# Fitting a nanobody to an actinomycete DNA-binding protein

The site on this DNA-binding protein from Actinomycetes poses a mixed chemical problem. Its helices present leucine, isoleucine and valine beside acidic side chains, so a binder must cover nonpolar surface without stranding charged groups away from water. The binder here is a nanobody, numbered sequentially along its chain. All structures and outcomes below come from computational prediction of the interface, not from measurement.

Target sequence: MDPLLTVEEAADLLHTSVRFVRRLIAERRVEFVKVGRHVRITESALIAFVLAGTVAPITIPKQRRAA

Starting nanobody: QVQLQESGGGLVAAGGSLRLSCAASGNLSKMNALGWYRQAPGKERELVASIFFLTVTNYADSVKGRFTISRDNAKNTVYLAMASLKPEDTAVYYCAATSRLRNKIVFTEESDYDYWGQGTQVTVSS

Structure prediction before any mutation:
């Protein structure tokens, strides 16, 4: 029961760009699988990426200018 | 910019079931962690359940096996299914969400969450 995510879904959850996720795949910094011709990322792979501490606390940047 | 609004609370007999809903005004798919908290009169607000990403759940010991958190990104909604309700479950229930990433997958602290609903009352009668 390890959900497969598209690159777009992974980017949403990481709060980053599709280009960034494609770079992670190209650099083999996140595990991925192929389903036919399509690349998918497992939830486990995203969790491993987060737990490795490669992304510091990320907030939605819209509010960084407050006060 | 997410607004959360809970619904589905009410009066229910002990042993009964209830499902709370939390509608999001923004894009729920970008929320990394979602949680349900509750606050009984005279008590501190406490975590009931949390979900990180799509399937990583955590539950308070007092509700484990009886409550289930879930998310439905297509409907922009978070749910708390409550079964085998007890009078001690009586509380105001709050939905919470965050888009912040940290190097953890268990989001149990109130400070982990940026967005909060107004709460919905659940009352379990003996």
């Amino acid at each position: 029961m390890d959900p497969l995510l598209t690159v777009e879904e992974a980017a949403d959850l990481l709060h980053t760009s599709v280009r960034f996720v494609r770079r992670l795949i190209a650099e083999r910094r996140v595990e991925f699988v192929k389903v036919g011709r399509h690349v998918r990322i497992t939830e486990s792979a995203l969790i491993a990426f987060v737990l490795a501490g490669t992304v510091a606390p990320i907030t939605i940047p819209k509010q960084r200018r407050a006060a | 910019q997410v607004q959360l609004q809970e619904s589905g609370g009410g009066l229910v007999a002990a042993g009964g079931s209830l499902r709370l809903s939390c509608a999001a005004s923004g894009n729920l798919s970008k929320m990394n962690a979602l949680g349900w908290y509750r606050q009984a009169p005279g008590k501190e607000r406490e975590l009931v359940a949390s979900i990180f990403f799509l399937t990583v759940t955590n539950y308070a010991d007092s509700v484990k096996g009886r409550f289930t958190i879930s998310r439905d990104n297509a409907k922009n909604t978070v749910y708390l299914a409550m079964a085998s309700l007890k009078p001690e479950d009586t509380a105001v229930y709050y939905c919470a969400a965050t888009s912040r990433l940290r190097n953890k997958i268990v989001f149990t602290e109130e400070s982990d969450y940026d967005y909060w609903g107004q709460g919905t009352q659940v009352t379990v009668s003996s």

Each design applies edits to the baseline, the best nanobody so far, and is compared with it.

## The nonpolar contacts of CDR2 and CDR3

After F53->T and T55->A in CDR2, the predicted affinity is much lower. In the baseline, F53 lies against target L13, E43, L46, I47 and V50, while T55 hydrogen-bonds to target E43. The variant has no reliable pose, but losing both a broad ring and a hydroxyl plausibly weakens this patch.

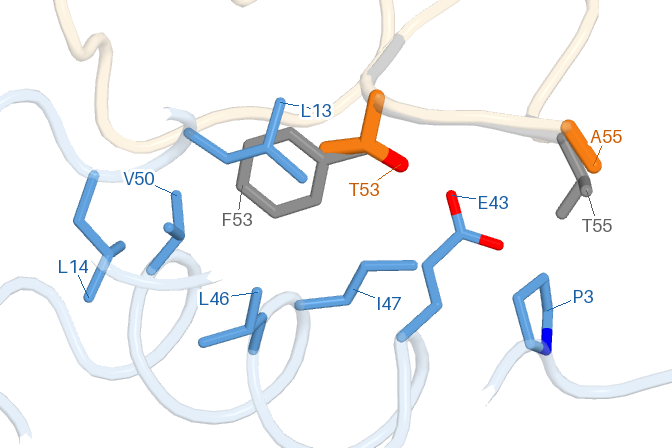
F53->T and T55->A laid onto the baseline pose near target L13, E43 and I47, with old side chains gray, new ones orange and target residues blue. Only one of the repeated predictions is pictured each time, with dashes for its possible hydrogen bonds; the text counts only contacts that most of the models share.

If F53->Y and L101->F are made, the binder is expected to bind much worse. No dependable pose emerges. Tyrosine may push a hydroxyl into nonpolar surroundings, and phenylalanine may crowd the place where CDR3's L101 meets target L14 and V55.

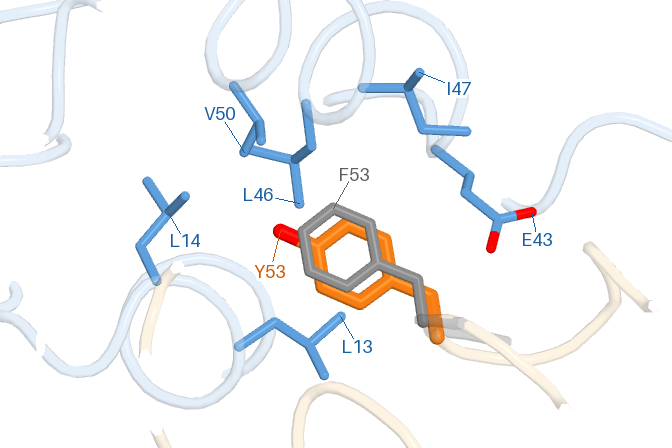
F53->Y laid onto the baseline pose among target L13, L46, I47 and V50.

With S29->A, L54->F and R100->G, the modelled binder holds the target about as tightly. F54 keeps leucine's contact with target L5 and its backbone hydrogen bond to E43, but trades packing on P3 and L13 for E43. Binder F53 loses target V50. Positions 29 and 100 contribute little contact before or after, and the baseline stands.

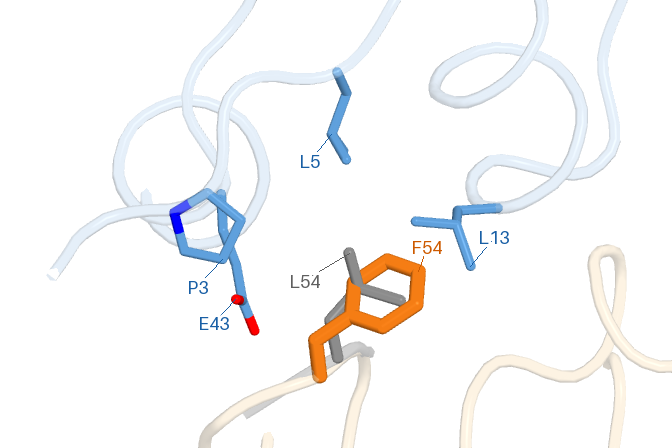
L54->F beside target P3, L5, L13 and E43.

After S99->D, R100->K and L101->Y in CDR3, the computed affinity is lower. S99 and R100 only graze target H15 and T59, respectively, whereas L101 covers nonpolar surface. Added charge or bulk could disturb the loop, but the pose is too uncertain to say.

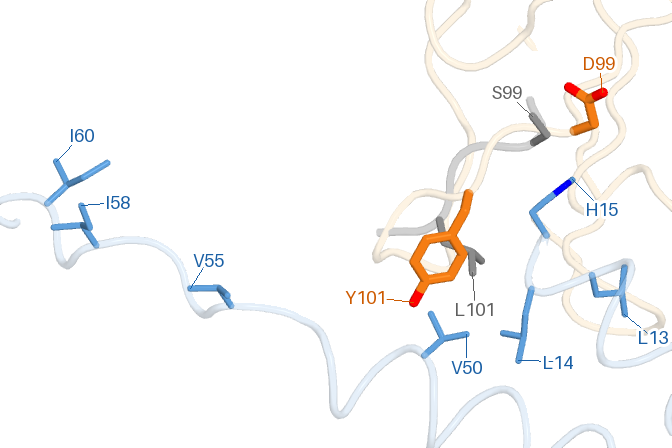
L101->Y and S99->D near target L14, H15 and V55.

If L101->V and I105->Y are made, binding is predicted to be worse. Valine may fall short of target L14 and V55, while tyrosine may fit poorly where I105 rests on target L51. The placement is again unreliable, and the starting sequence remains the baseline.

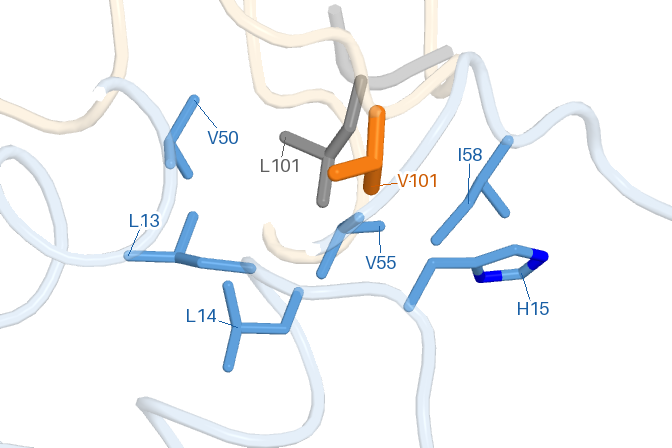
L101->V laid onto the baseline pose near target L14, V50 and V55.

With L54->Y and N103->P, the binder appears in the model to bind more tightly. Y54 gives up target P3 but retains L5, L13 and the backbone bond to E43. P103, like asparagine, only skims target V50 and L51, though it may stiffen CDR3. Elsewhere, binder S29 gains packing on target D12, and binder L101 on target V50. Both edits enter the baseline.

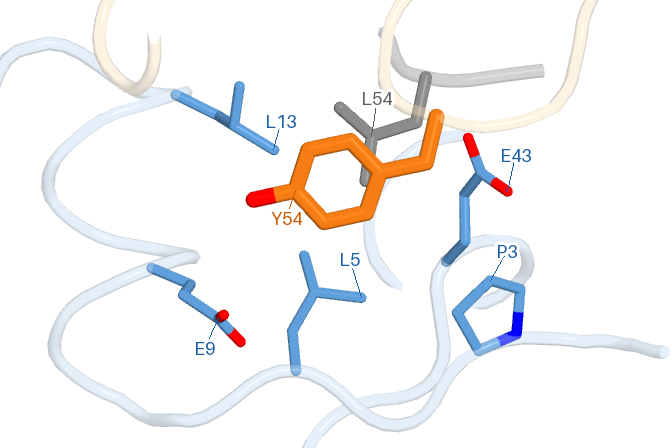
L54->Y among target P3, L5, E9, L13 and E43.

## The polar contacts around target D12 and H15

After K30->R and T55->S, the predicted affinity is higher. In CDR1, K30 already touches target D12 and bonds through its backbone to H15. Arginine's broad, charged group adds a salt bridge to D12, plus packing and another hydrogen bond with H15, which plausibly helps. S55 packs less against target E43 but preserves the hydrogen bonds, while binder F53 loses target V50. Both edits carry forward.

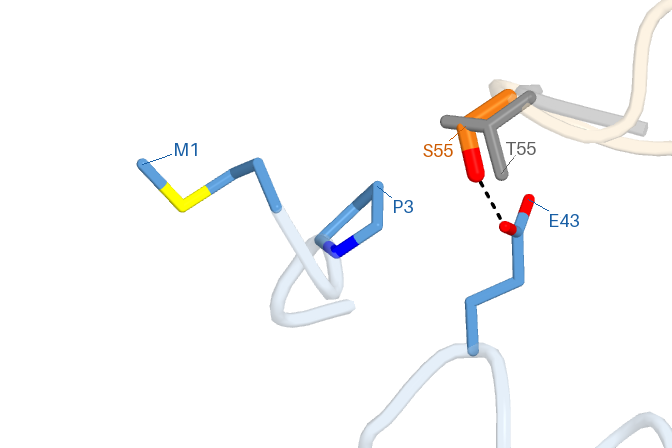
T55->S beside target M1, P3 and E43.

If S99->T and R102->S are made, the binder is expected to bind worse. T99 keeps serine's backbone bond to target H15 and adds packing there, while position 102 scarcely reaches target V50 in either form. These contacts do not explain the loss.

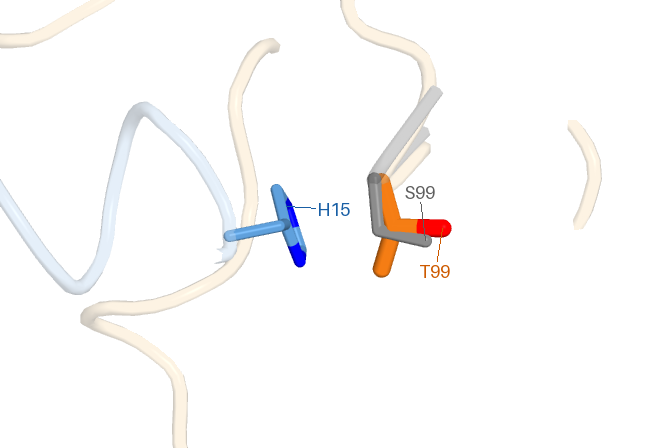
S99->T beside target H15.

With N32->T, S99->T and F107->Y, the modelled binder binds about as tightly. T32 loses asparagine's hydrogen bond to the backbone of target L13, T99 again packs against target H15, and position 107 has no lasting contact. Threonine at 99 can therefore be tolerated, at least in this combination.

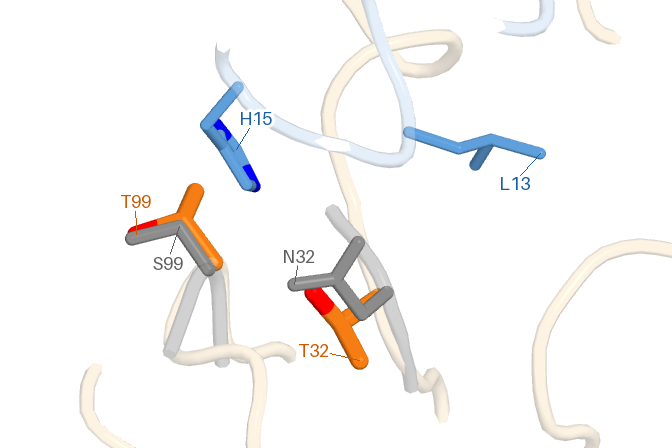
N32->T and S99->T near target L13 and H15.

After N32->T, K104->R and V106->D, the computed affinity is about the same. The bond to target L13 disappears again, suggesting that it is dispensable. Position 104 only brushes target L51, and 106 makes no persistent contact, which may explain why it accepts a charge. The baseline is unchanged.

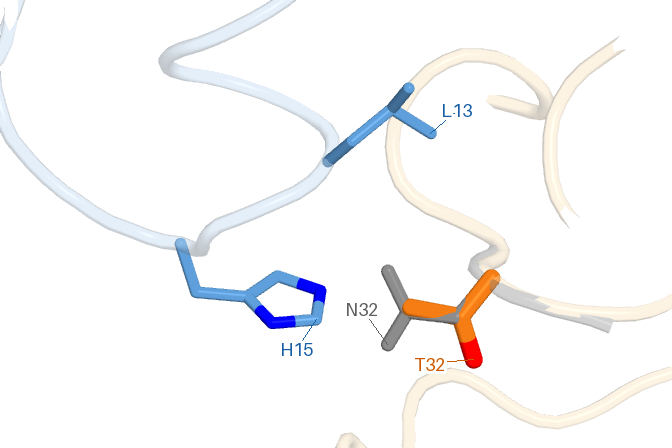
N32->T near target L13 and H15.

## CDR2 along target L13, E43 and I47

If S29->E, F52->W and V56->T are made, binding is predicted to be much worse. S29 hydrogen-bonds to target D12 in the baseline; glutamate loses that bond and lies against H15 instead, perhaps repelled by the like charge. W52 keeps phenylalanine's contact with target I47, and T56 now packs there too, although the larger ring may fit less comfortably.

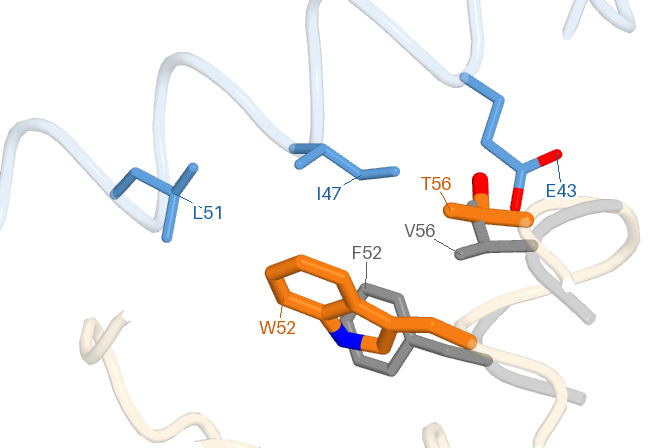
F52->W and V56->T near target E43, I47 and L51.

With F52->R, V56->L and K104->H, the binder is expected to bind far less tightly. No credible pose is found. Positions 56 and 104 are peripheral in the baseline, so one plausible cause is that charged arginine replaces the ring covering target I47.

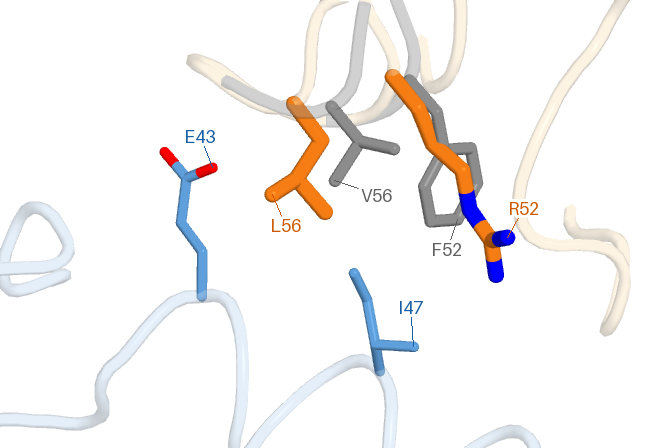
F52->R and V56->L near target E43 and I47.

After F53->K, Y54->R and K104->R, the predicted affinity is much lower, and the pose is unresolved. Both original rings lie against target leucines. Although acids are nearby, positive side chains probably cannot make up for that nonpolar cover.

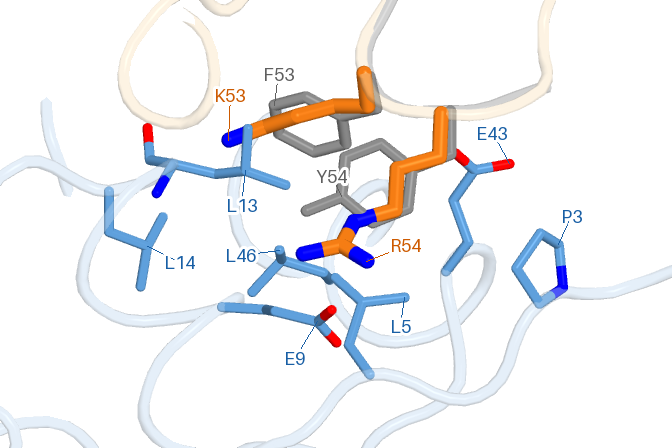
F53->K and Y54->R laid onto the baseline pose near target L5, E9, L13 and E43.

If R30->K and Y54->K are made, the modelled binder binds worse. K54 forms a salt bridge with target E9, bonds to the backbone of L4 and touches P3, but leaves L13. K30 forfeits arginine's salt bridge to target D12 and its extra contacts with H15. The new ion pair apparently does not offset these combined losses.

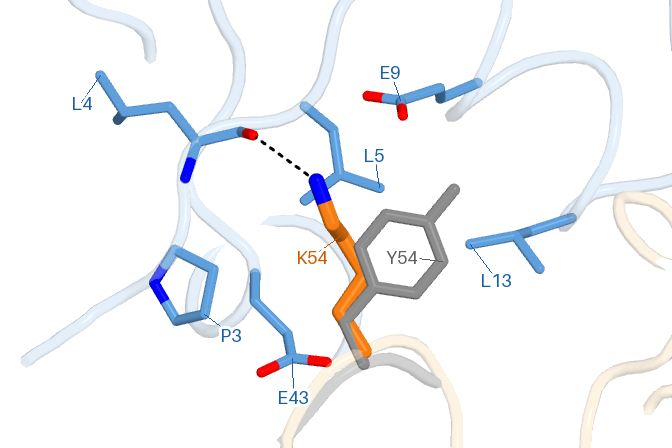
Y54->K among target P3, L4, L5, E9 and L13.

With R30->H and F53->Y, the binder appears in the prediction to bind far less tightly. H30 still packs against target D12 and H15 but loses the salt bridge and the side-chain hydrogen bond. Y53 touches the same residues as phenylalanine, so any cost there may come from burying its hydroxyl. Both designs containing Y53 fare badly, though neither isolates it.

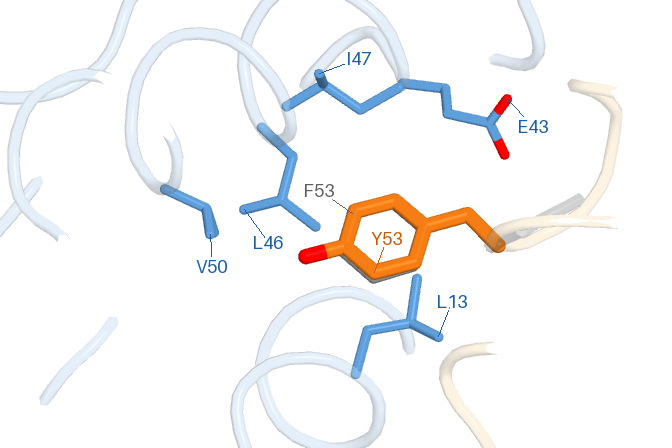
F53->Y among target L13, E43, L46, I47 and V50.

## The loop margins and the contacts near target P3

After N27->S, N32->T and F107->Y, the computed affinity is higher. S27 loses a faint contact with target D12, T32 gives up the bond to target L13, and Y107 has no stable target contact. The contacts do not account for the gain. The latter two edits appeared earlier in a neutral design, which hints at N27->S without isolating it. All three join the baseline.

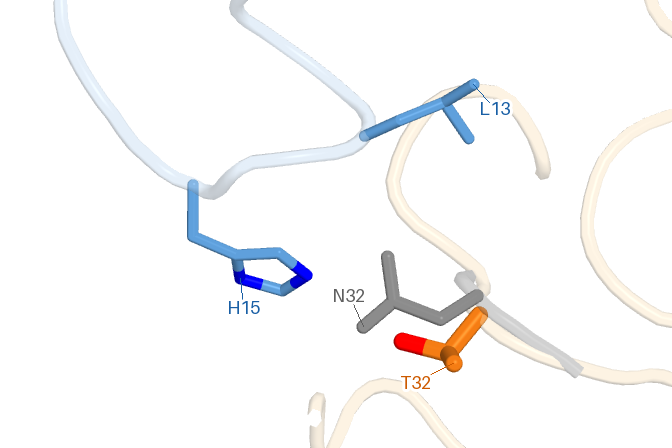
N32->T beside target L13 and H15.

If Y54->N, S55->L and P103->W are made, the binder is expected to bind much worse. The pose is uncertain. Asparagine offers less cover for target L5 and L13, leucine lacks the hydroxyl that bonds to target E43, and tryptophan removes proline's constraint on CDR3. Any of these could contribute.

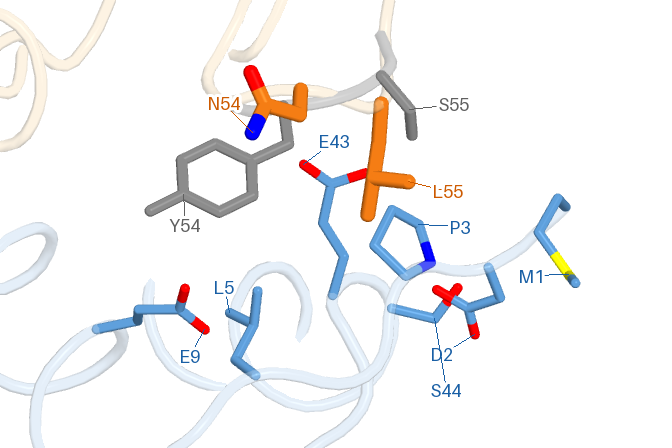
S55->L and Y54->N laid onto the baseline pose near target P3, L5 and E43.

## The interface as a whole

The best design carries N27->S, K30->R, N32->T, L54->Y, T55->S, N103->P and F107->Y. It has a confidently modelled interface and is predicted to bind far better than the starting nanobody.

Final nanobody: QVQLQESGGGLVAAGGSLRLSCAASGSLSRMTALGWYRQAPGKERELVASIFFYSVTNYADSVKGRFTISRDNAKNTVYLAMASLKPEDTAVYYCAATSRLRPKIVYTEESDYDYWGQGTQVTVSS

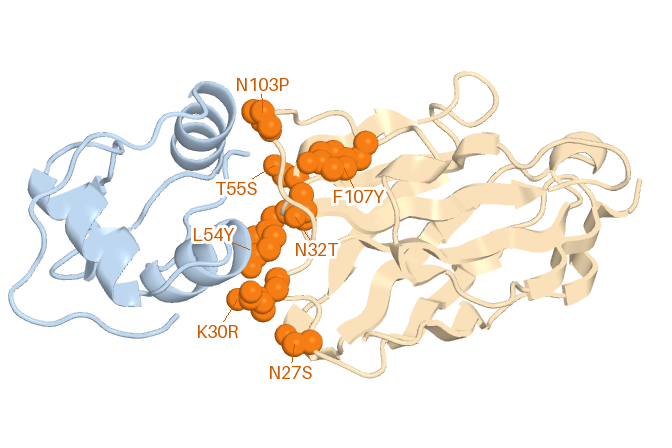
The final complex, with the target pale blue, the binder pale orange and side chains that differ from the start as orange spheres.

The predictions favor an aromatic CDR2: F52 on target I47, F53 against target L13, E43, L46 and I47, and Y54 over target L5 and L13. Beside these rings, a small hydroxyl side chain at 55 hydrogen-bonds to target E43. In CDR3, aliphatic L101 covers target L14 and V50, and I105 covers target L51.

At the polar edge, the models favor serine at 29 for target D12 and arginine at 30 for target D12 and H15. Arginine's packing and hydrogen bonds persist in the final model, although its salt bridge does not. Binder position 99 also bonds to H15, through its backbone.

Because the edits come in groups, the cautions are inferences. The predictions argue against positive charge at binder positions 52 to 54, tyrosine or threonine at 53, an acid at 29, loss of the hydroxyl at 55, and resizing the aliphatic side chains at 101 and 105.